Interviewer: The target is a bacterial restriction endonuclease fold toxin, or possibly one domain of it: MTASAQVRDLAARGKTREAADVHYEDMVRARTGGTSQMINGREVDVVTSDALIQVKRTMTAVNRPKNFLSKSTRNQIKATLSSADEMGVRAEFWFKYGVHRDVRSYIEGKGGIVVTGFGD

The starting binder is a nanobody of 120 residues: EVQLVESGGGLVQPGGSLRLSCAASGFTLSDYVMSWVRQAPGKGLEWIGRIFRRGFIIYNPSLKSLVTISRDNSKNTLYLQMNSLRAEDTATYYCATKTGDYSGNFIDYWGQGTTVTVSS

Structure prediction before any mutation:
């Protein structure tokens, strides 16, 4: 799970947070064997034979659950769940730093799976 | 016993078309996510596309215009239609599946492959 060309390019341009996000996504891809894929017009960070996985490396999901569950984030969660149902796979949401109980309840209440503890 | 048998390969002229078949036995194709992959001589594996249990298909973006995956459940057979073939499409073509319960894109079973040679 080495730096990708994208990670190296982002870091070289001073986009350290973005580089770290992509690096963590690459770790999840290596762990699962999945790849990034556009599904129904939206990027899904990791697509496997069993799951659509969106990867989150933000402390906002822990510290500021209302801010994390913005309209944009809620739309991403709902779209991922809808696409997963269409494909007959799981929708999983992996959080590097953990997740506030309200965020977990939102995701799990819609049938998504929350994964924490990988890579910390 | 699980078995995947590819067929339909051969010599074709540039610009030509071929339809490859993958006959499955020992399991029902529509219960599993199936993939087509290829390996050109001296090169690594390149995934072509994947069909999910409910019939949703994803393609390698670089190959999407060349290929169409389909499945005939009554014959327990997966197909790969290839059009506008060029010399770089010369490869051994495999169908593959993951049959275990483990997450990821890791492949448990492969066919023996069928060889396509594109040459004038």
């Amino acid at each position: 799970m080495t730096a990708s060309a994208q990670v190296r390019d982002l870091a070289a341009r001073g986009k350290t947070r973005e580089a770290a996000d992509v690096h963590y996504e690459d770790m999840v891809r290596a762990r699962t064997g999945g790849t990034s894929q556009m599904i129904n017009g939206r990027e899904v960070d990791v697509v496997t034979s069993d799951a659509l996985i969106q990867v989150k490396r933000t402390m906002t999901a822990v510290n500021r659950p209302k801010n994390f569950l913005s309209k944009s984030t809620r739309n991403q969660i709902k779209a991922t769940l809808s696409s997963a149902d269409e494909m007959g796979v799981r929708a999983e949401f992996w959080f590097k730093y953990g997740v506030h109980r309200d965020v977990r309840s939102y995701i799990e209440g819609k049938g998504g799976i929350v994964v924490t503890g990988f890579g910390d | 016993e699980v078995q995947l048998v590819e067929s339909g390969g051969g010599l074709v002229q540039p610009g030509g078309s071929l339809r490859l078949s993958c006959a499955a036995s020992g399991f029902t194709l529509s219960d599993y996510v199936m993939s087509w992959v290829r390996q050109a001589p001296g090169k690594g594996l390149e995934w072509i596309g994947r069909i999910f249990r409910r019939g949703f298909i994803i393609y390698n973006p670089s190959l999407k215009s060349l290929v169409t995956i389909s499945r005939d459940n009554s014959k327990n057979t997966l197909y790969l239609q290839m059009n506008s073939l060029r010399a770089e499409d010369t490869a051994t073509y495999y169908c593959a599946t993951k049959t275990g319960d483990y997450s990821g894109n890791f492949i448990d079973y492969w066919g023996q492959g069928t060889t396509v040679t594109v040459s004038s």

Which part of the target are we looking at?

Designer: The site includes helical residues Ala30 to Thr32, Glu86 and Met87, strand residues such as Gln37, Ile39, Arg90 and Glu92, and a loop carrying Thr48, Ser49 and Asp50. Numbering is sequential along each chain and follows no antibody scheme. All structures and binding outcomes here are computed, not measured in the lab.

Interviewer: The first trial changes the binder's Val33 to His in CDR1 and Lys98 to Tyr in CDR3. Is binding preserved?

Designer: No, predicted binding is reduced. Neither design can be placed reliably on the target, so contacts offer no explanation. The start remains the baseline, the best design so far, on which each trial builds.

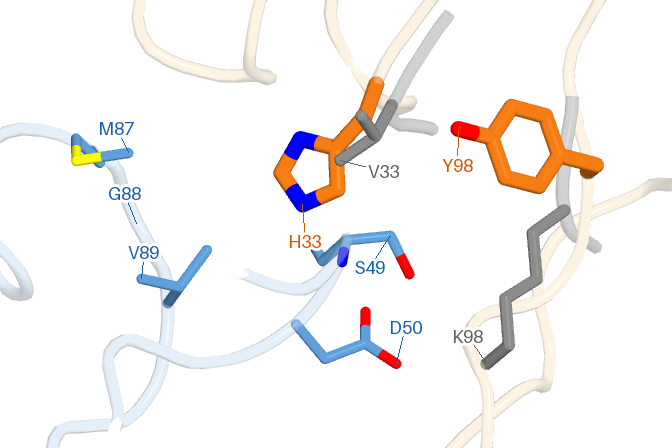
Val33 to His and Lys98 to Tyr, with old side chains gray, new ones orange, and target residues including Ser49 and Asp50 blue. Only one of the repeated predictions is pictured each time, with dashes for its possible hydrogen bonds; the text follows the consensus of the predictions, so the two can differ.

Interviewer: Is Phe52 to Tyr, in CDR2, bad news for binding?

Designer: No, the prediction is very good news, and this becomes the baseline. The binder now has a defined placement, with Tyr52 lying against the target's Ser49, Met87 and Val89 and hydrogen bonding to the backbone of target Thr48. The added hydroxyl probably anchors a ring that already suits this partly hydrophobic patch.

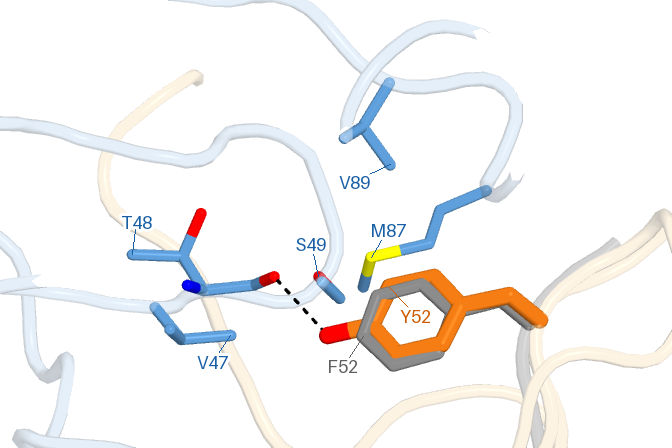
Phe52 to Tyr, with target Thr48, Ser49, Met87 and Val89.

Interviewer: Suppose the baseline acquires Tyr52 to Thr and, in CDR3, Tyr102 to Trp. Which way does binding move?

Designer: Sharply downward, the prediction says, with no reliable placement left. Threonine is probably too short to reproduce Tyr52's contacts. However, the binder's Tyr102 also has something to lose: it touches target Thr32, Thr48 and Trp94 and hydrogen bonds to Glu92. Either mutation could be responsible.

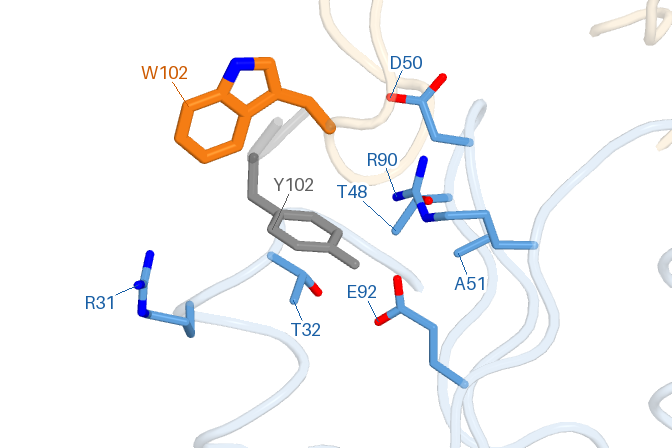
Tyr102 to Trp, overlaid on the earlier design's pose, with target Thr32, Thr48 and Glu92.

Interviewer: Is binding lower or higher after Ile58 to Asn in CDR2 and Asp101 to Asn in CDR3?

Designer: Predicted binding is far lower, and the binder's position becomes uncertain. In the baseline, Ile58 rests against target Gln37, while Asp101 only grazes target Asp50. Losing the isoleucine's nonpolar surface is a plausible cause, though the pair does not isolate it.

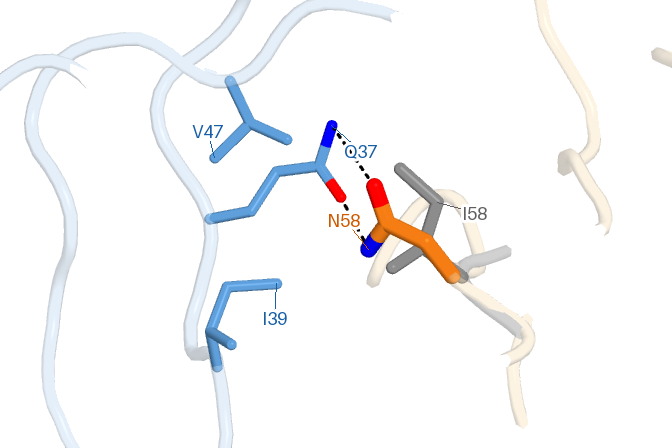
Ile58 to Asn, with target Gln37, Ile39 and Val47.

Interviewer: Does binding survive Phe56 to Ile in CDR2, together with Asp101 to Leu?

Designer: It is predicted to be reduced. Phe56 spans the target's Ile39, Asn40, Glu86 and Met87, whereas isoleucine reaches only Glu86 and Met87. Leu101 makes no lasting contact. The binder's Ile58 picks up target Ile39 and Met87, apparently without making up the difference.

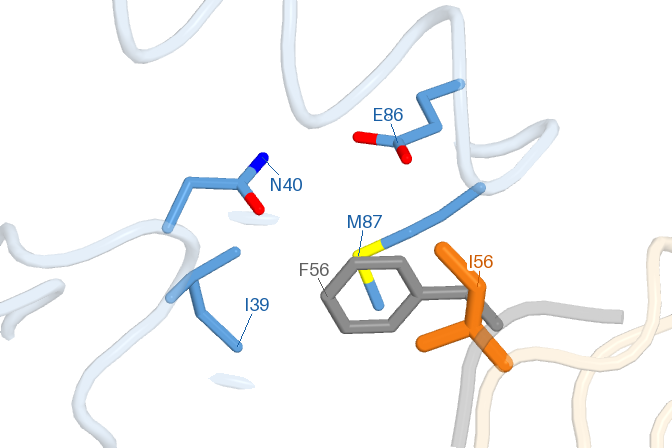
Phe56 to Ile, with target Ile39, Asn40, Glu86 and Met87.

Interviewer: Is it bad news to combine Arg54 to Ile with Phe56 to Ile, both in CDR2?

Designer: Yes, very bad news for predicted binding. The baseline's Arg54 hydrogen bonds to the backbone of target Asp85 and touches Gly88. An isoleucine side chain cannot make that bond, and the Phe56 ring is gone too. The variant has no dependable placement to examine.

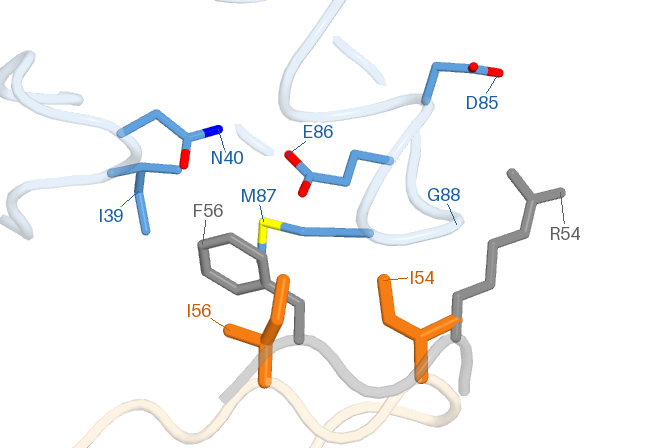
Arg54 to Ile and Phe56 to Ile, with target Ile39, Asp85, Met87 and Gly88.

Interviewer: If the baseline takes Arg50 to Phe and Tyr52 to Gly in CDR2, where does binding go?

Designer: Most likely far downward, as the prediction no longer settles on a bound position. Glycine removes both the ring and the hydroxyl of Tyr52, while phenylalanine replaces an arginine that lies against target Ser49. Both losses may contribute.

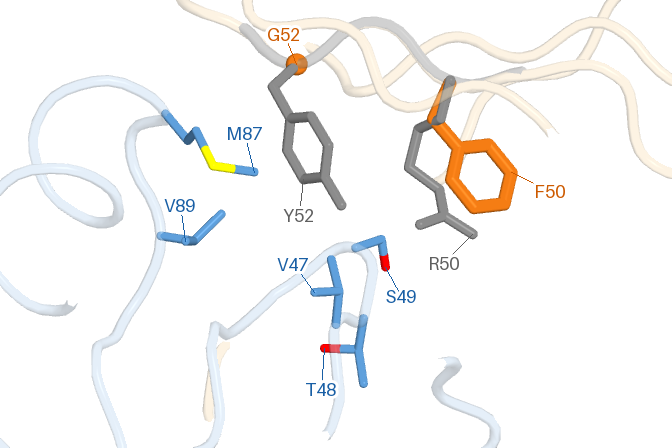
Arg50 to Phe and Tyr52 to Gly, overlaid on the earlier design's pose, with target Thr48, Ser49 and Met87.

Interviewer: Is binding lower or higher with Phe56 to Ile alone?

Designer: Much lower in the prediction, again without a reliable placement. The broad ring seems to bridge target Ile39 and Met87 in a way isoleucine cannot. This mutation could by itself account for the drop seen alongside Arg54 to Ile. The contacts do not clearly explain why pairing it with Asp101 to Leu is milder.

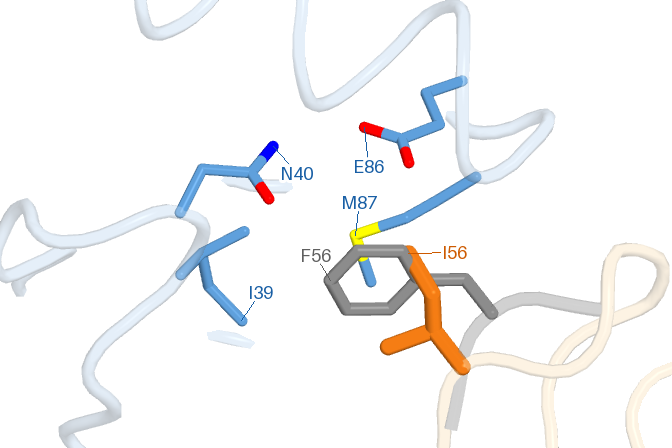
Phe56 to Ile, with target Ile39, Asn40, Glu86 and Met87.

Interviewer: Is binding preserved with Arg54 to Thr and Tyr102 to Arg?

Designer: Preserved and improved, by prediction, so both mutations enter the baseline. Where Arg54 reaches target Asp85, Thr54 nestles against target Glu86 and Met87 and hydrogen bonds to their backbone. A short polar side chain plausibly suits this helix end. Arg102 gives up the tyrosine's contacts and merely brushes target Asp50. The contacts point toward threonine, but neither mutation is tested alone.

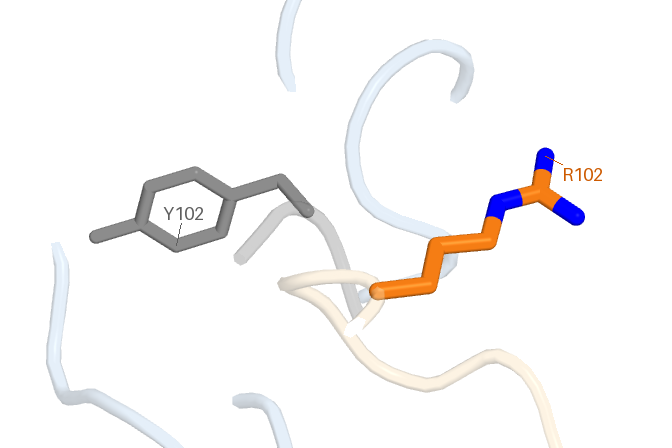
Tyr102 to Arg, with the old binder overlaid on the new pose and no target residue close enough to draw.

Interviewer: Is Thr54 to Phe bad news?

Designer: Yes, computed binding falls a long way. Phe54 touches only target Gly88, losing the packing and backbone hydrogen bonds at Glu86 and Met87. That supports the idea that this spot prefers a small hydrogen bonding group to hydrophobic bulk.

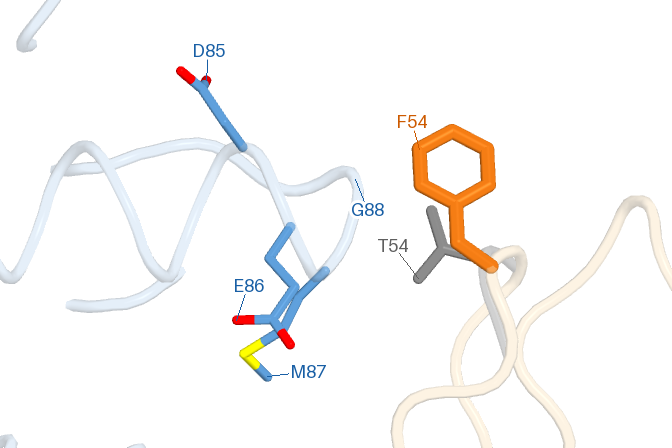
Thr54 to Phe, with target Asp85, Glu86, Met87 and Gly88.

Interviewer: Imagine the baseline with Tyr52 to Phe. Which direction does binding take?

Designer: Downward, in the prediction. The ring still meets target Ser49, Met87 and Val89, but both the hydrogen bond and the packing at Thr48 disappear. These side chains differ only by a hydroxyl, so that group appears to matter in this baseline too.

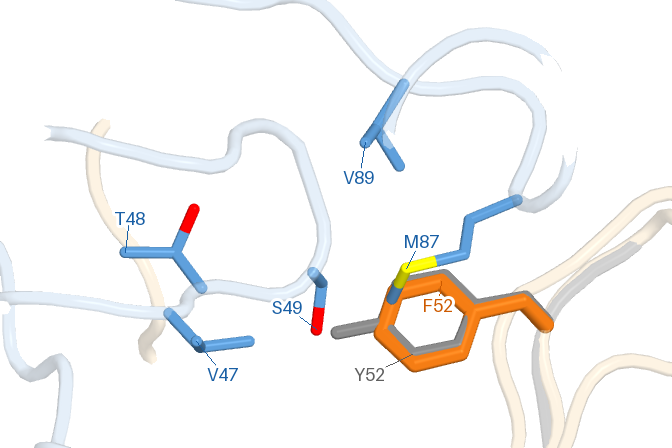
Tyr52 to Phe, with target Thr48, Ser49, Met87 and Val89.

Interviewer: Is binding lower or higher after Lys98 to Gly?

Designer: Lower, as modelled. In this baseline Lys98 forms a salt bridge with target Asp50, while glycine has no stable contact. The binder's Asn105 also loses its hydrogen bond to the backbone of target Ser49, perhaps because glycine loosens CDR3.

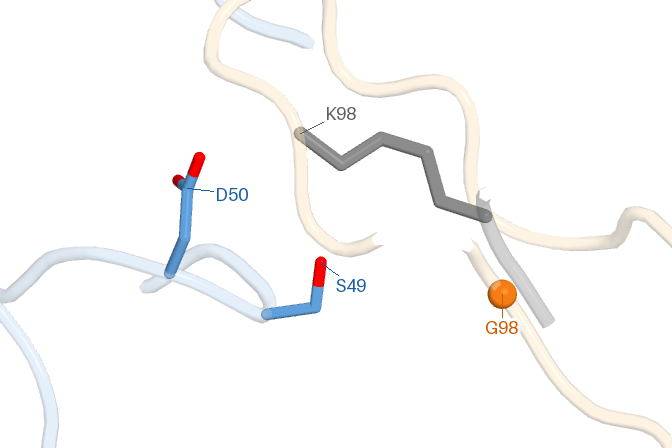
Lys98 to Gly, with target Ser49 and Asp50.

Interviewer: Does the Arg50 to Leu variant preserve binding?

Designer: No, it is expected to weaken. Leucine still touches target Ser49, and the losses lie elsewhere: hydrogen bonds from binder Tyr59 to target Gln37, and from binder Asn105 to target Gly33 and Ser49. Arginine may help hold the surrounding interface in position.

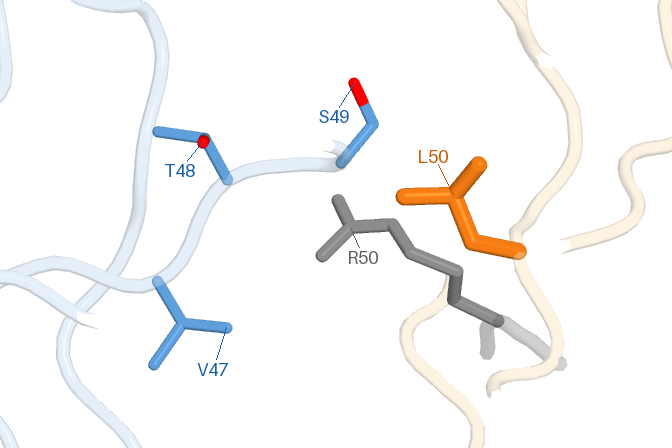
Arg50 to Leu, with target Val47, Thr48 and Ser49.

Interviewer: Are Ser103 to Arg and Asn105 to Ser, both in CDR3, bad news?

Designer: No, they are good news for predicted binding, and both join the baseline. Ser103 hardly reaches target Asp50, whereas Arg103 forms a salt bridge with target Glu92, despite the target's positive Arg90 nearby. Ser105 loses the asparagine's contacts with target Gly33 but keeps those with Thr32, Thr48 and Ser49. The salt bridge is an attractive explanation, though the mutations are not separated.

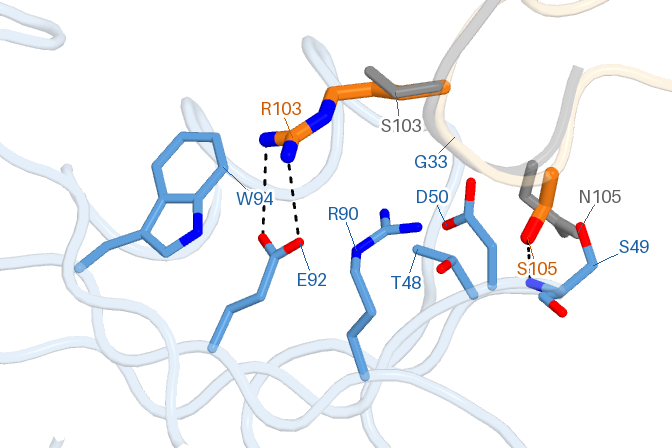
Ser103 to Arg and Asn105 to Ser, with target Gly33, Ser49, Arg90 and Glu92.

Interviewer: If this baseline acquires Thr54 to Phe and Phe56 to Ile, how does binding move?

Designer: Steeply downward, by prediction. Phe54 again trades the hydrogen bonds at target Glu86 and Met87 for contact with Gly88. Ile56 touches target Glu86 and Met87, just as Phe56 now does, so the visible loss is at position 54. Each mutation, however, is damaging alone in an earlier trial.

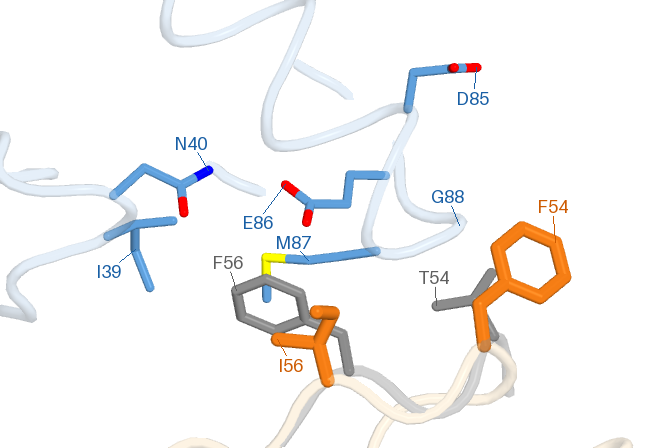
Thr54 to Phe and Phe56 to Ile, with target Glu86, Met87 and Gly88.

Interviewer: Is binding lower or higher with Phe56 to Val and Arg103 to Lys?

Designer: Computed binding is lower. Valine keeps the same target neighbours, Glu86 and Met87, but offers less surface. Lysine keeps the charge yet loses the salt bridge to target Glu92, only skimming Thr32, Asp50 and Arg90. Arginine's reach and broad charged tip may matter, although valine could share the blame.

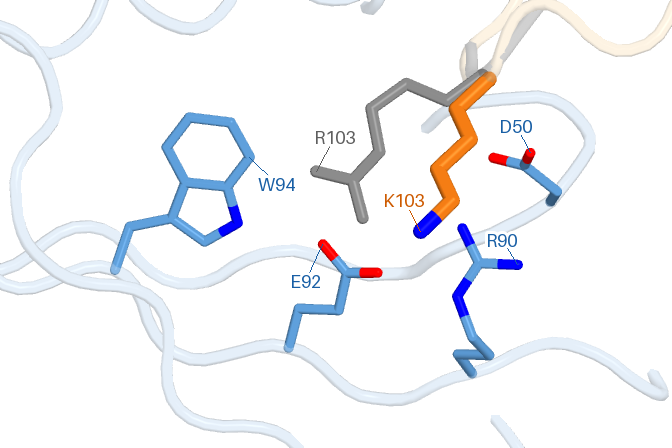
Arg103 to Lys, with target Asp50, Arg90, Glu92 and Trp94.

Interviewer: Is binding preserved when Arg103 to Lys comes with Phe106 to Leu, also in CDR3?

Designer: No, it is greatly reduced in the prediction. Phe106 lies across target Arg31, Thr32 and Gly33, but neither Leu106 nor Lys103 holds a contact. The binder's Gly104 also loses its hydrogen bond to target Asp50, and binder Ser105 lets go of target Thr32 and Thr48. The two replaced side chains may pin down the loop between them.

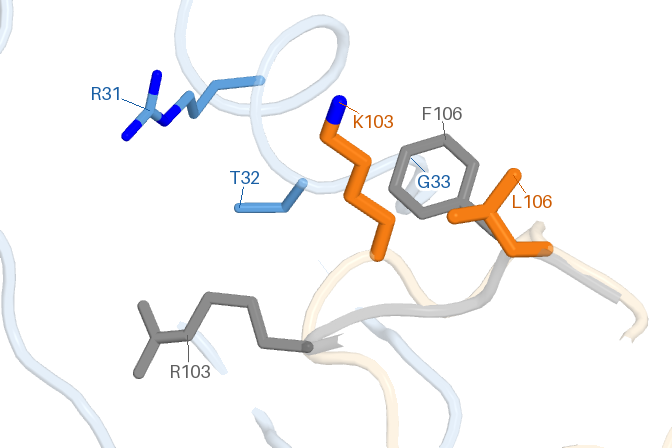
Arg103 to Lys and Phe106 to Leu, with the old binder overlaid on the new pose beside target Arg31, Thr32 and Gly33.

Interviewer: Is Arg50 to Tyr with Phe106 to His bad news?

Designer: Yes, predicted binding is far worse. Tyr50 loses hold of target Ser49, and His106 leaves the target's Arg31 to Gly33 stretch. The binder shifts, bringing its Phe56 onto target Asn40 and its Ile58 onto target Ile39, and separating its Arg103 from target Arg90. Meanwhile its Thr54 stops packing against target Glu86, and its Tyr59 loses the bond to target Gln37. A smaller, more polar ring at 106 or a rigid one at 50 could cause this.

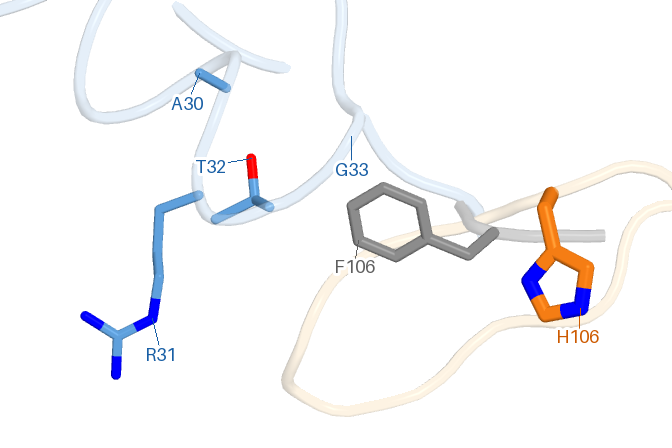
Phe106 to His, with target Ala30, Arg31, Thr32 and Gly33.

Interviewer: Which design ranks best overall?

Designer: The one carrying Phe52 to Tyr, Arg54 to Thr, Tyr102 to Arg, Ser103 to Arg and Asn105 to Ser. Its interface is confidently modelled, and its predicted binding is far better than the start's.

Its sequence is: EVQLVESGGGLVQPGGSLRLSCAASGFTLSDYVMSWVRQAPGKGLEWIGRIYRTGFIIYNPSLKSLVTISRDNSKNTLYLQMNSLRAEDTATYYCATKTGDRRGSFIDYWGQGTTVTVSS

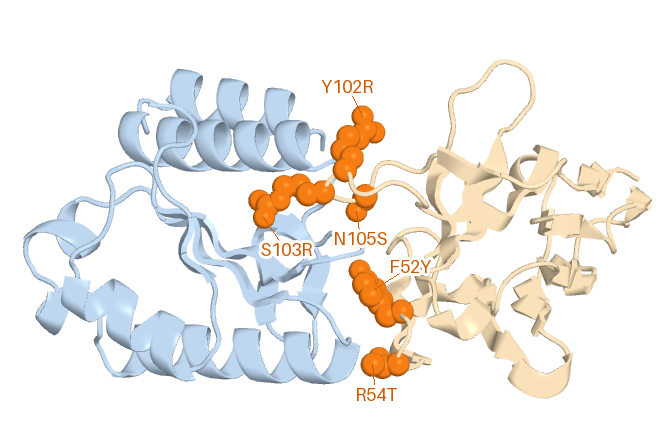
The whole final complex, with the target pale blue, the binder pale orange and side chains that differ from the start as orange spheres.

Interviewer: What does this target want from a binder?

Designer: The predictions favor hydrogen bonds to its exposed backbone, supported by aromatic packing. The clearest evidence is in CDR2: tyrosine at 52 to reach target Thr48, a small polar threonine at 54 against target Glu86 and Met87, and phenylalanine at 56 beside it. Arginine is preferred at 50, and isoleucine at 58 looks worth keeping against target Gln37.

In CDR3, they favor lysine at 98, which can pair with target Asp50. They also favor arginine at 103 facing target Glu92, Gly104 and Ser105 bonding to the target's loop around Ser49, and phenylalanine at 106 over target Arg31 to Gly33, though these preferences rest on contacts and paired mutations.

They argue against removing the hydroxyl at binder position 52, placing a bulky hydrophobe at 54, or swapping the rings at 56 and 106 for smaller side chains. Even a conservative mutation needs caution, since keeping the charge or hydrophobicity may not keep the contact.